Designing a minibinder against a Hyphomicrobiales adenylate cyclase

The target is an adenylate cyclase from Hyphomicrobiales, possibly a single domain of the full protein.

Target sequence: MPFEIERKFLVAGDGWRVDADSGSIIRQAYLANTGKMSLRIRTRDSRATLTMKSAGMGISRLEFEYDIPLDHATALMELREGSIIEKRRHLLPWYGLTWEIDVFQGENDGLVVAEIELPHEDHGFPLPSWIGAEISGDPRYSNASLCKRPFSRWGEAPAGERVADPEM

The binder is a helical minibinder of 74 residues.

Starting sequence: SERRRRILRRLARDVLGDDGDEVLDRAERLPDMSPEERLEFFVEVSSRRPRPGRSPPEPLILGAVLEVVFLAEQ

Modelled complex:
């Protein structure tokens, strides 16, 4: 249904690993990524999808997501604009919610981000000791931005550091 | 580029069989087409029957990919 409310944080320790699952590998890339139009390829757990969003292109203004053959996804990623996002996503149950902890690889190696989806904006939950700075409002950490300027090009910013800033 | 053409030709052939070559040749002209001609191209490709064993939305997906790839380099 229609809307996700989520908060996003840097991860400042390894404490989450004890209770998290083993994770699944996500690879994704964009064939187009203009803010008004995007065409994304994603693979996860042997499935591949293509997601289209458009506002004013030559196709209708629609949002579509299709399963596509994995070999087509692999080939289309060769035509990508920007870098491939590679990450392992771990799930961790937490007070009736679920953390999604993404351990990035490849050109974003060293970046670890935790996201938690909330049923409403004022839903309270305890913050774990391994949580670092909140980055919900920092667009540099979005998948779309990381494809254009991967973490490896931000300079030396240690993963999970509480005051972590891309300029470290 | 020749690498882009090779990849797209393989995809087009996987979806449409021998018709894929003709569709790709027409798609290379998308930058020269009017908005109306681009829409007609998309509608025509989307309505083609996929090769046996392929899923029904694959021609629509192919048409969208071709539009994006050839027009995004403008």
């Amino acid at each position: 249904m229609p809307f996700e409310i989520e908060r996003k944080f840097l991860v400042a320790g390894d404490g989450w690993r004890v209770d998290a699952d083993s994770g699944s590998i996500i690879r994704q890339a964009y064939l187009a990524n203009t803010g008004k139009m995007s065409l994304r390829i994603r693979t996860r757990d042997s499935r591949a999808t293509l997601t289209m969003k458009s506002a004013g292109m030559g196709i209708s203004r629609l949002e579509f997501e299709y399963d596509i053959p994995l070999d087509h996804a692999t080939a289309l990623m060769e035509l990508r604009e920007g870098s491939i996002i590679e990450k392992r996503r771990h799930l961790l149950p937490w007070y009736g919610l679920t953390w999604e902890i993404d351990v990035f690889q490849g050109e974003n190696d060293g970046l670890v981000v935790a996201e938690i989806e909330l049923p409403h904006e004022d839903h309270g939950f305890p913050l774990p000791s391994w949580i670092g700075a909140e980055i919900s409002g920092d667009p540099r950490y979005s998948n779309a931005s990381l494809c254009k300027r991967p973490f490896s090009r931000w300079g030396e910013a240690p993963a999970g550091e509480r005051v972590a800033d891309p300029e470290m | 580029s020749e690498r882009r053409r090779r990849i797209l030709r393989r995809l087009a052939r996987d979806v449409l069989g021998d018709d894929g070559d003709e569709v790709l040749d027409r798609a290379e002209r998308l930058p020269d087409m009017s908005p109306e001609e681009r829409l007609e191209f998309f509608v025509e490709v989307s309505s083609r029957r996929p090769r046996p064993g392929r899923s029904p939305p694959e021609p629509l997906i192919l048409g969208a990919v071709l539009e994006v790839v050839f027009l995004a380099e403008q």

The site includes a helical stretch of the target (D71, H72, A75, L76, E78, L79), neighbouring strands (L31, A32, M37, L39, L50, M52, Y66) and loop residues (T34, I68, P69, E81). Binder helix 1 lies along the helical stretch, and helix 4 lies against the strands.

All structures and effects here are computed, not measured in an experiment. Each variant is made from the best design so far and compared with it. Edited residues always belong to the binder, and their contact partners to the target.

The first edit, P57E, replaces a helix 4 proline that rests against target Y66. The predicted interface is much more stable, and this becomes the best design so far. E57 touches the same tyrosine, so the contacts do not explain the gain. Glutamate may suit the start of the helix, or give the backbone freedom that proline denies.

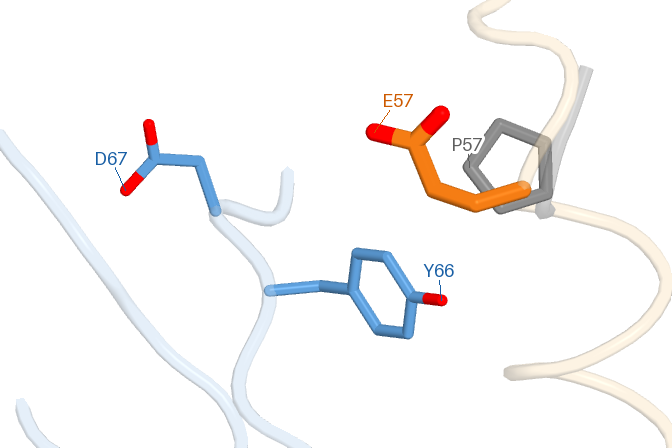
P57E beside target Y66 and D67, with the old side chain in gray, the new one in orange and target residues in blue. Dashes in these pictures mark polar contacts in a single prediction; the discussion ignores those that don't recur across predictions.

L8M/L11R/Q74M changes two helix 1 leucines, L8 against target L79 and L11 against H72 and L76, along with a loop residue that has no stable partner. Predicted binding suffers badly, and the edits are dropped. The binder cannot be placed reliably on the target. Burying a charge at position 11 is a plausible cause, though the three edits cannot be separated.

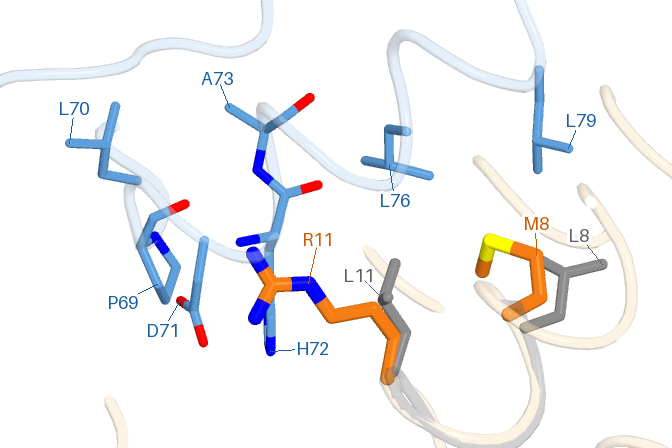
L11R and L8M near target H72, L76 and L79, with the variant laid onto the earlier design's pose.

Consider L60I, at a helix 4 leucine that leans on target Y66. It greatly worsens modelled binding and is not kept. Isoleucine only grazes the tyrosine. The two side chains are the same size, but isoleucine branches next to the backbone, which probably leaves it the wrong shape to cover the ring.

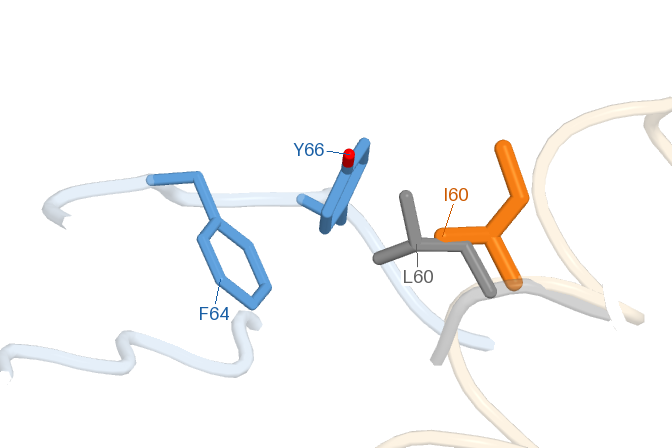
L60I with target F64 and Y66.

In R3N/R4F/R54K, R3 starts in a salt bridge with target E78, R4 lies against L79, and loop residue R54 brushes P69 and H72. Following these edits, the binder is expected to bind far less tightly, so they are discarded. No dependable binding arrangement emerges. Asparagine cannot form the salt bridge, which may contribute, but no edit is tested alone.

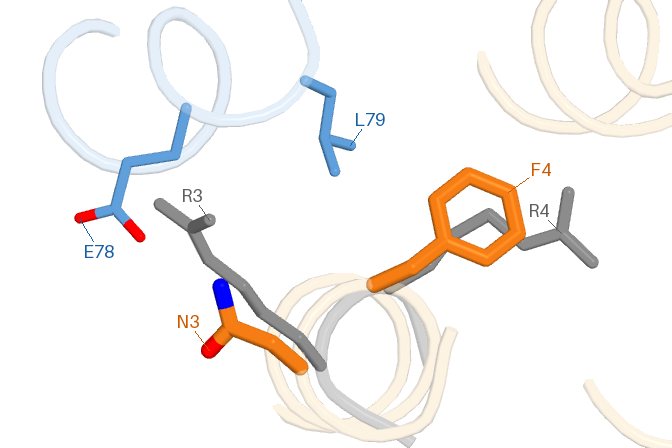
R4F and R3N with target E78 and L79.

R10H replaces the helix 1 arginine that forms a salt bridge with target D71. The interface is predicted to be less stable, and R10 stays. H10 finds no lasting partner, and binder V65 also loses touch with target L31. Histidine is shorter and mostly uncharged, so it likely cannot pair with the aspartate.

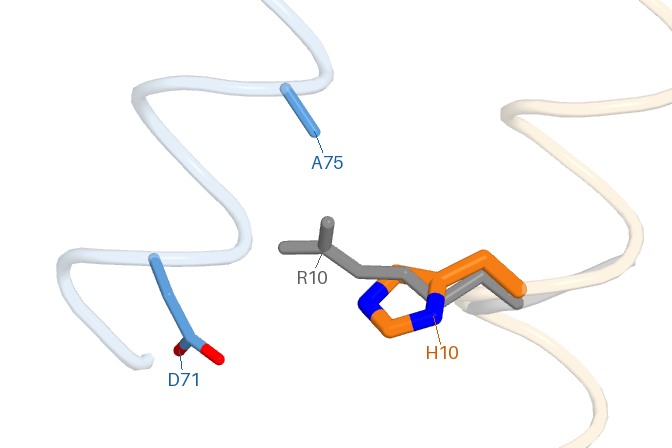
R10H with target D71 and A75.

R10K/D14S/L39F alters that arginine again, together with D14, which hydrogen-bonds to target H72 while sitting near the like charge of D71. The binder's L39, in helix 3, has no regular target contact. Computed binding suffers heavily, and the variant is set aside. Its position on the target is uncertain. Lysine keeps the positive charge and serine removes a possible repulsion, but the smaller serine may miss H72, and the phenylalanine could disturb the fold.

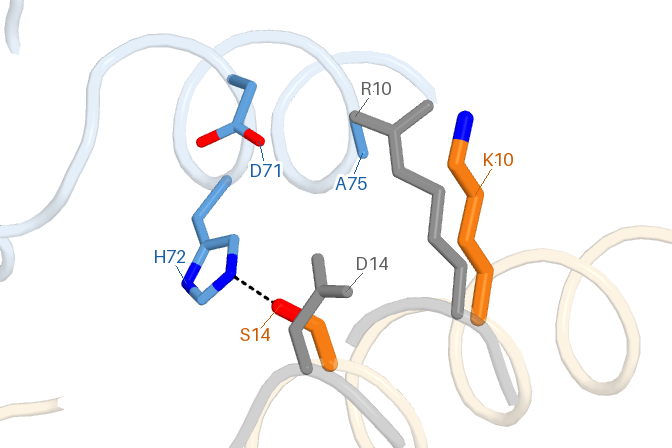
D14S and R10K with target D71, H72 and A75.

Now take D14T, which changes only that aspartate, the hydrogen-bond partner of target H72. It makes predicted binding much worse and is not adopted. Again the binder has no well-defined placement. The aspartate's bond to H72 seems to be worth more than any relief from repulsion by D71, although threonine's poor fit to helices may also count.

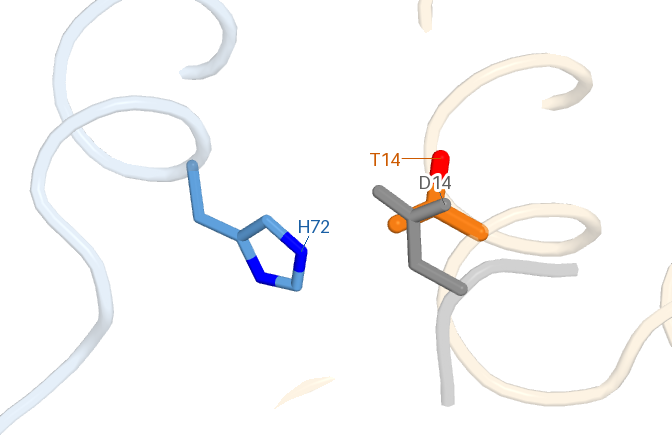
D14T with target H72.

I7V/L11R/L60M touches both binding helices. I7 nestles among target A75, E78 and L79, L11 covers H72 and L76, and L60 meets Y66. With these edits the binder is expected to hold the target far more weakly, and none is retained. No trustworthy pose is found. L11R is shared with an earlier variant that behaves the same way, which makes it a suspect, but shortening I7 or reshaping L60 could also loosen the fit.

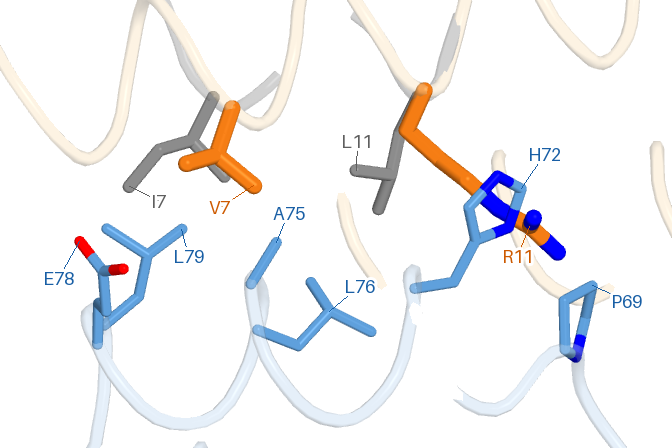
I7V and L11R near target H72, A75, L76, E78 and L79, with the variant laid onto the earlier design's pose.

E57Q/P59V/A64M lies wholly in helix 4, where E57 touches target Y66, P59 has no consistent partner and A64 touches M52. The modelled interface is much less stable, so the edits are dropped. Q57 still meets Y66, V59 stays out of contact, and M64 reaches both M52 and Y66. Binder R3 gains contact with target E78, while binder V65 and V68 both leave target L31. The long methionine may shift the helix, though losing the charge at 57 or the proline at 59 could matter too.

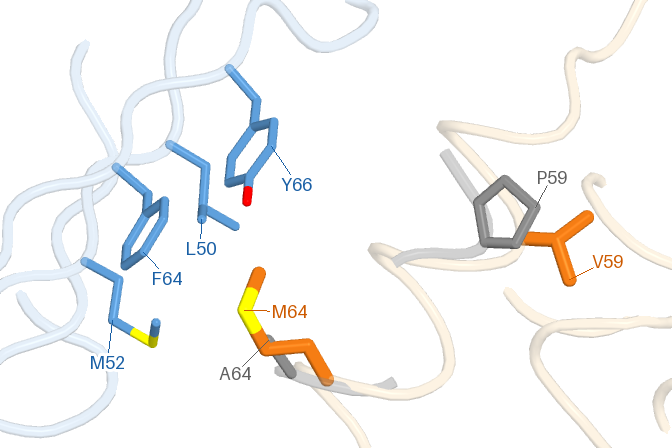
A64M and P59V with target L50, M52, F64 and Y66.

I61V/A64L/E73N changes I61, which lies against target Y66 and I68, A64 beside M52, and loop residue E73, which has no settled contact. Predicted binding improves, and all three edits enter the best design so far. V61 keeps Y66 but gives up I68, L64 meets M52, and binder V65 loses target L31. N73 hydrogen-bonds to the backbone of L31 and rests against A32 and E81. Leucine may fill the space by M52 better, and a neutral amide should suit the neighbourhood of acidic E81 better than glutamate. No single edit can be given the credit.

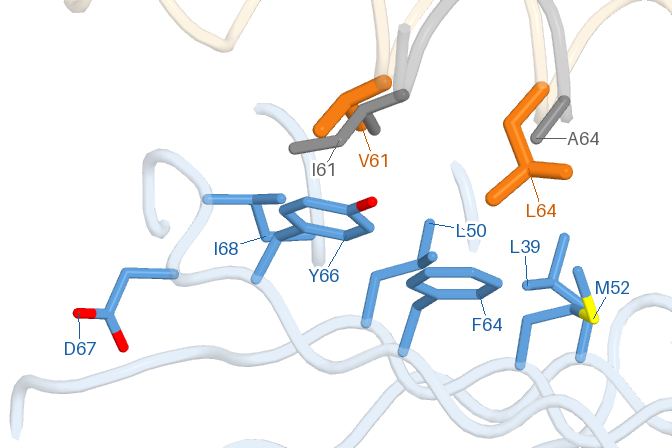
I61V and A64L with target L39, L50, M52, Y66 and I68.

Consider L11S, at the leucine covering target H72 and L76. It sharply weakens modelled binding, and the leucine stays. The binder no longer settles into a credible pose. A small polar side chain presumably leaves this patch uncovered, and because the edit stands alone, it marks L11 as a likely anchor.

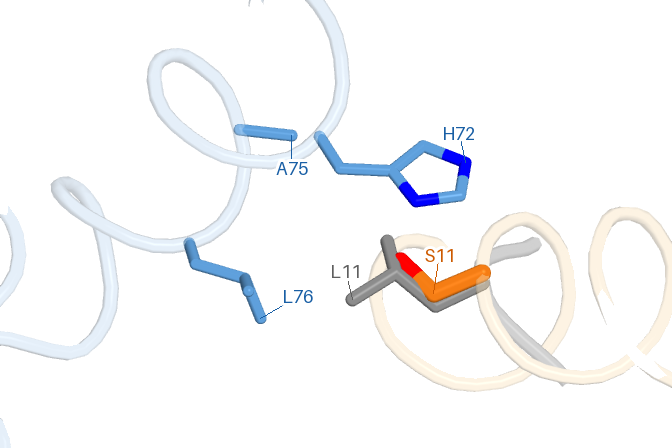
L11S with target H72, A75 and L76.

D14L/R54H/N73R replaces the hydrogen-bond partner of target H72, the arginine that skims P69 and H72, and the asparagine bonded to the L31 backbone. The binder is then predicted to bind far less tightly, and the edits are not kept. L14 touches H72 without a hydrogen bond, and H54 only grazes it. R73 forms a salt bridge with E81 and bonds to the L79 backbone. Binder R3 gains a bond to the target E78 backbone and binder V65 regains target L31, while binder E58 leaves target P69. The new contacts apparently fail to offset the lost hydrogen bonds at 14 and 73.

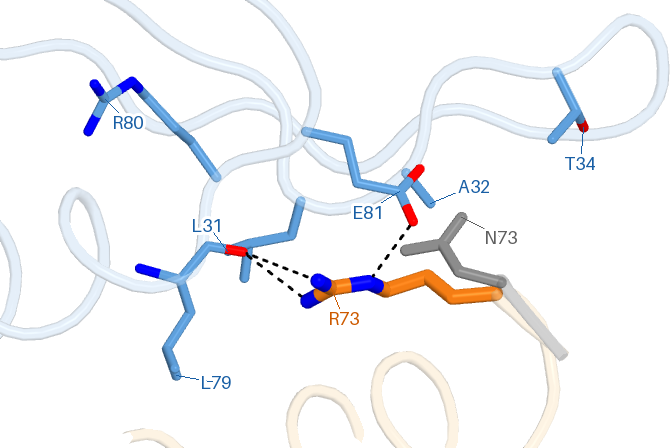
N73R with target L31, A32, L79 and E81.

R10A/R54N/V68I changes the salt-bridge partner of target D71, the loop arginine near P69 and H72, and a helix 4 valine against target L39. The computed interface is far less stable, and the variant is discarded. Neither A10 nor N54 holds a contact, while I68 of the binder reaches target M37 as well as L39. Losing the salt bridge probably contributes, as with R10H, but the other edits may add to the cost.

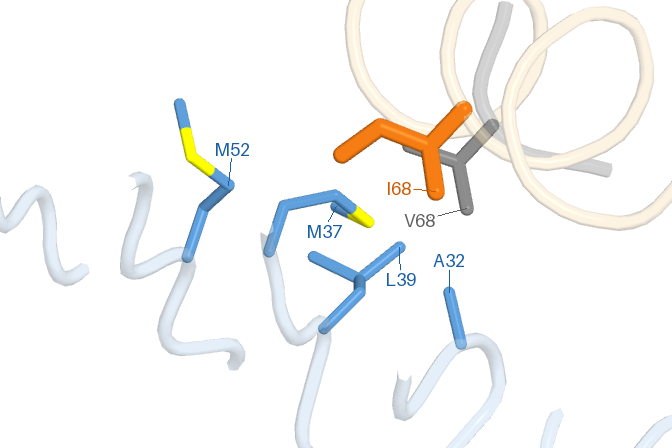
V68I with target A32, M37, L39 and M52.

R10K/D14R/E58D alters the residues paired with target D71 and H72, plus E58, which lies against P69. Predicted binding suffers severely, and nothing is carried forward. The complex has no reliable arrangement. An arginine at 14 might seem a good match for D71, but the result fits the other replacements of D14 and may again reflect the loss of its bond to H72.

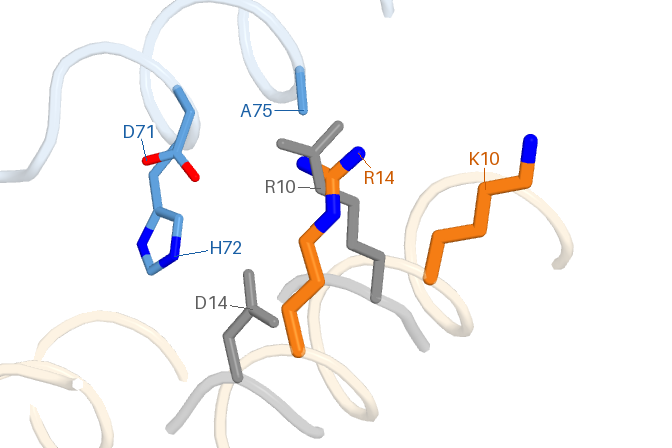
D14R and R10K with target D71, H72 and A75.

Take L11F, which puts an aromatic ring where leucine meets target H72 and L76. It worsens expected binding and is not adopted. F11 reaches the same two residues, and the loss is smaller than with serine. Hydrophobic bulk seems to preserve the pose, but the rigid ring probably fits less well than leucine.

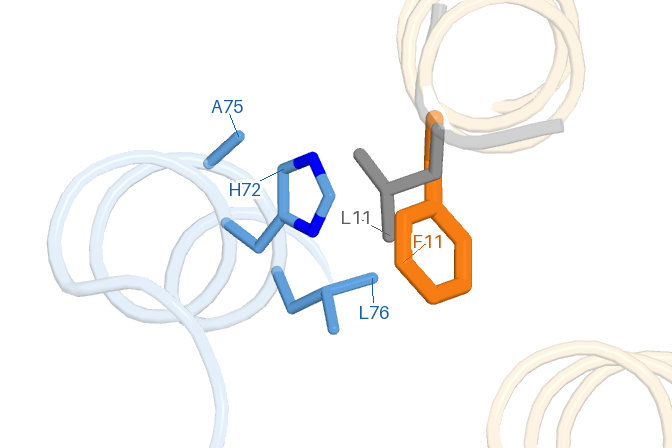
L11F with target H72, A75 and L76.

L8Y/L60M/L64F replaces three leucines, which touch target L79, Y66 and M52 respectively. Following these edits, the binder is modelled as binding much more weakly, so the leucines remain. Y8 adds L76, M60 keeps Y66, F64 adds Y66, and binder V69 reaches target L31. However, binder E58 comes away from target P69 and binder V65 from target L76. The bulkier side chains may prop the helices out of their closest fit.

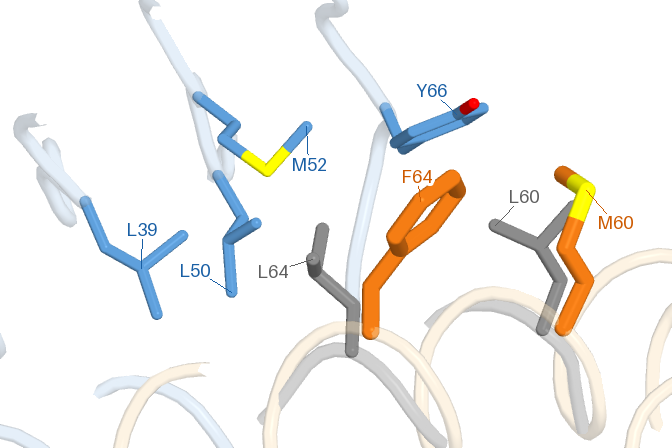
L64F and L60M with target L39, L50, M52 and Y66.

E58M replaces the helix 4 glutamate lying against target P69. The predicted interface is about as stable as before, and the best design so far stands. M58 touches the same proline, which suggests that this contact does not depend on charge.

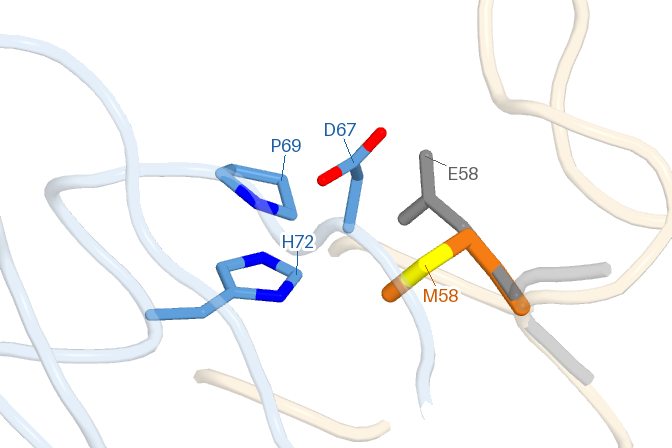
E58M with target D67, P69 and H72.

R49P/E58A/V68A changes a loop arginine with no steady partner, the glutamate beside target P69 and the valine against target L39. Computed binding is essentially unaffected, and the edits are not carried forward. P49 and A58 make no lasting contact, A68 still touches target L39, and binder V65 regains target L31. These positions appear tolerant, although gains and losses could be cancelling.

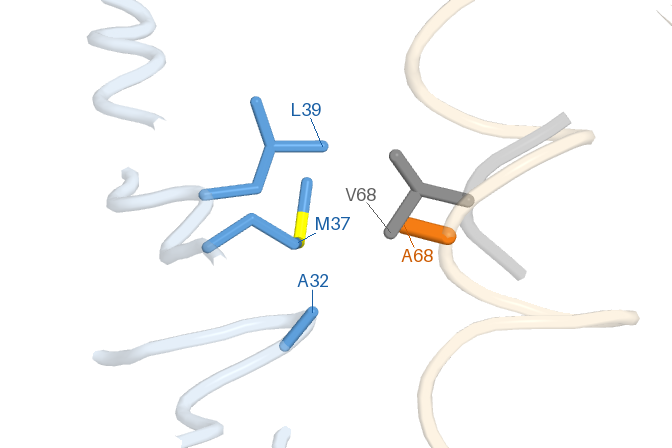
V68A with target A32, M37 and L39.

The best design overall carries P57E/I61V/A64L/E73N. It is predicted to bind far better than the starting design, and its interface is modelled with confidence.

Final sequence: SERRRRILRRLARDVLGDDGDEVLDRAERLPDMSPEERLEFFVEVSSRRPRPGRSPEEPLVLGLVLEVVFLANQ

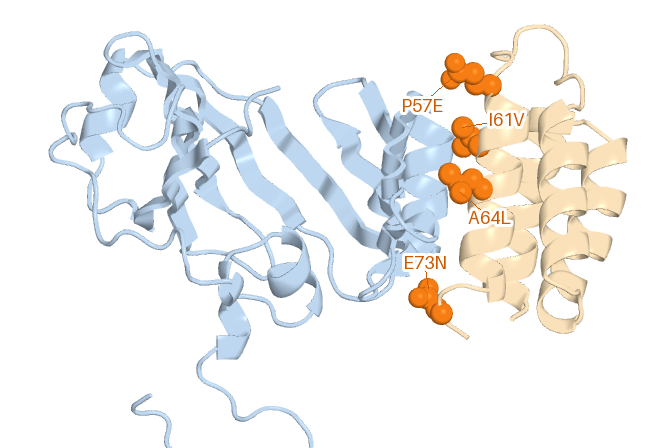
The final complex, with the target in pale blue, the binder in pale orange and the side chains that differ from the start as orange spheres.

Along the target's helical stretch, the predictions favor leucine at binder position 11 against H72 and L76, aspartate at 14 bonded to H72, and arginine at 10 paired with D71. Each is supported by a single edit. R3, R4, I7 and L8 cover the area around target E78 and L79, but are only changed in combination, so their individual importance is uncertain.

On the strand side, the predictions favor glutamate over proline at 57 and leucine over isoleucine at 60, both beside target Y66. They also favor the combination of valine at 61, leucine at 64 against target M52, and asparagine at 73 bonded to the target L31 backbone. Position 58 appears flexible, and 68 may accept a smaller side chain.

The predictions argue against a small, charged or aromatic residue at 11, against giving up the polar pairings at 10 and 14, and, less firmly, against methionine or phenylalanine at 64. In these models, the target rewards well-fitted aliphatic side chains and a few specific polar bonds more than added bulk or extra contacts.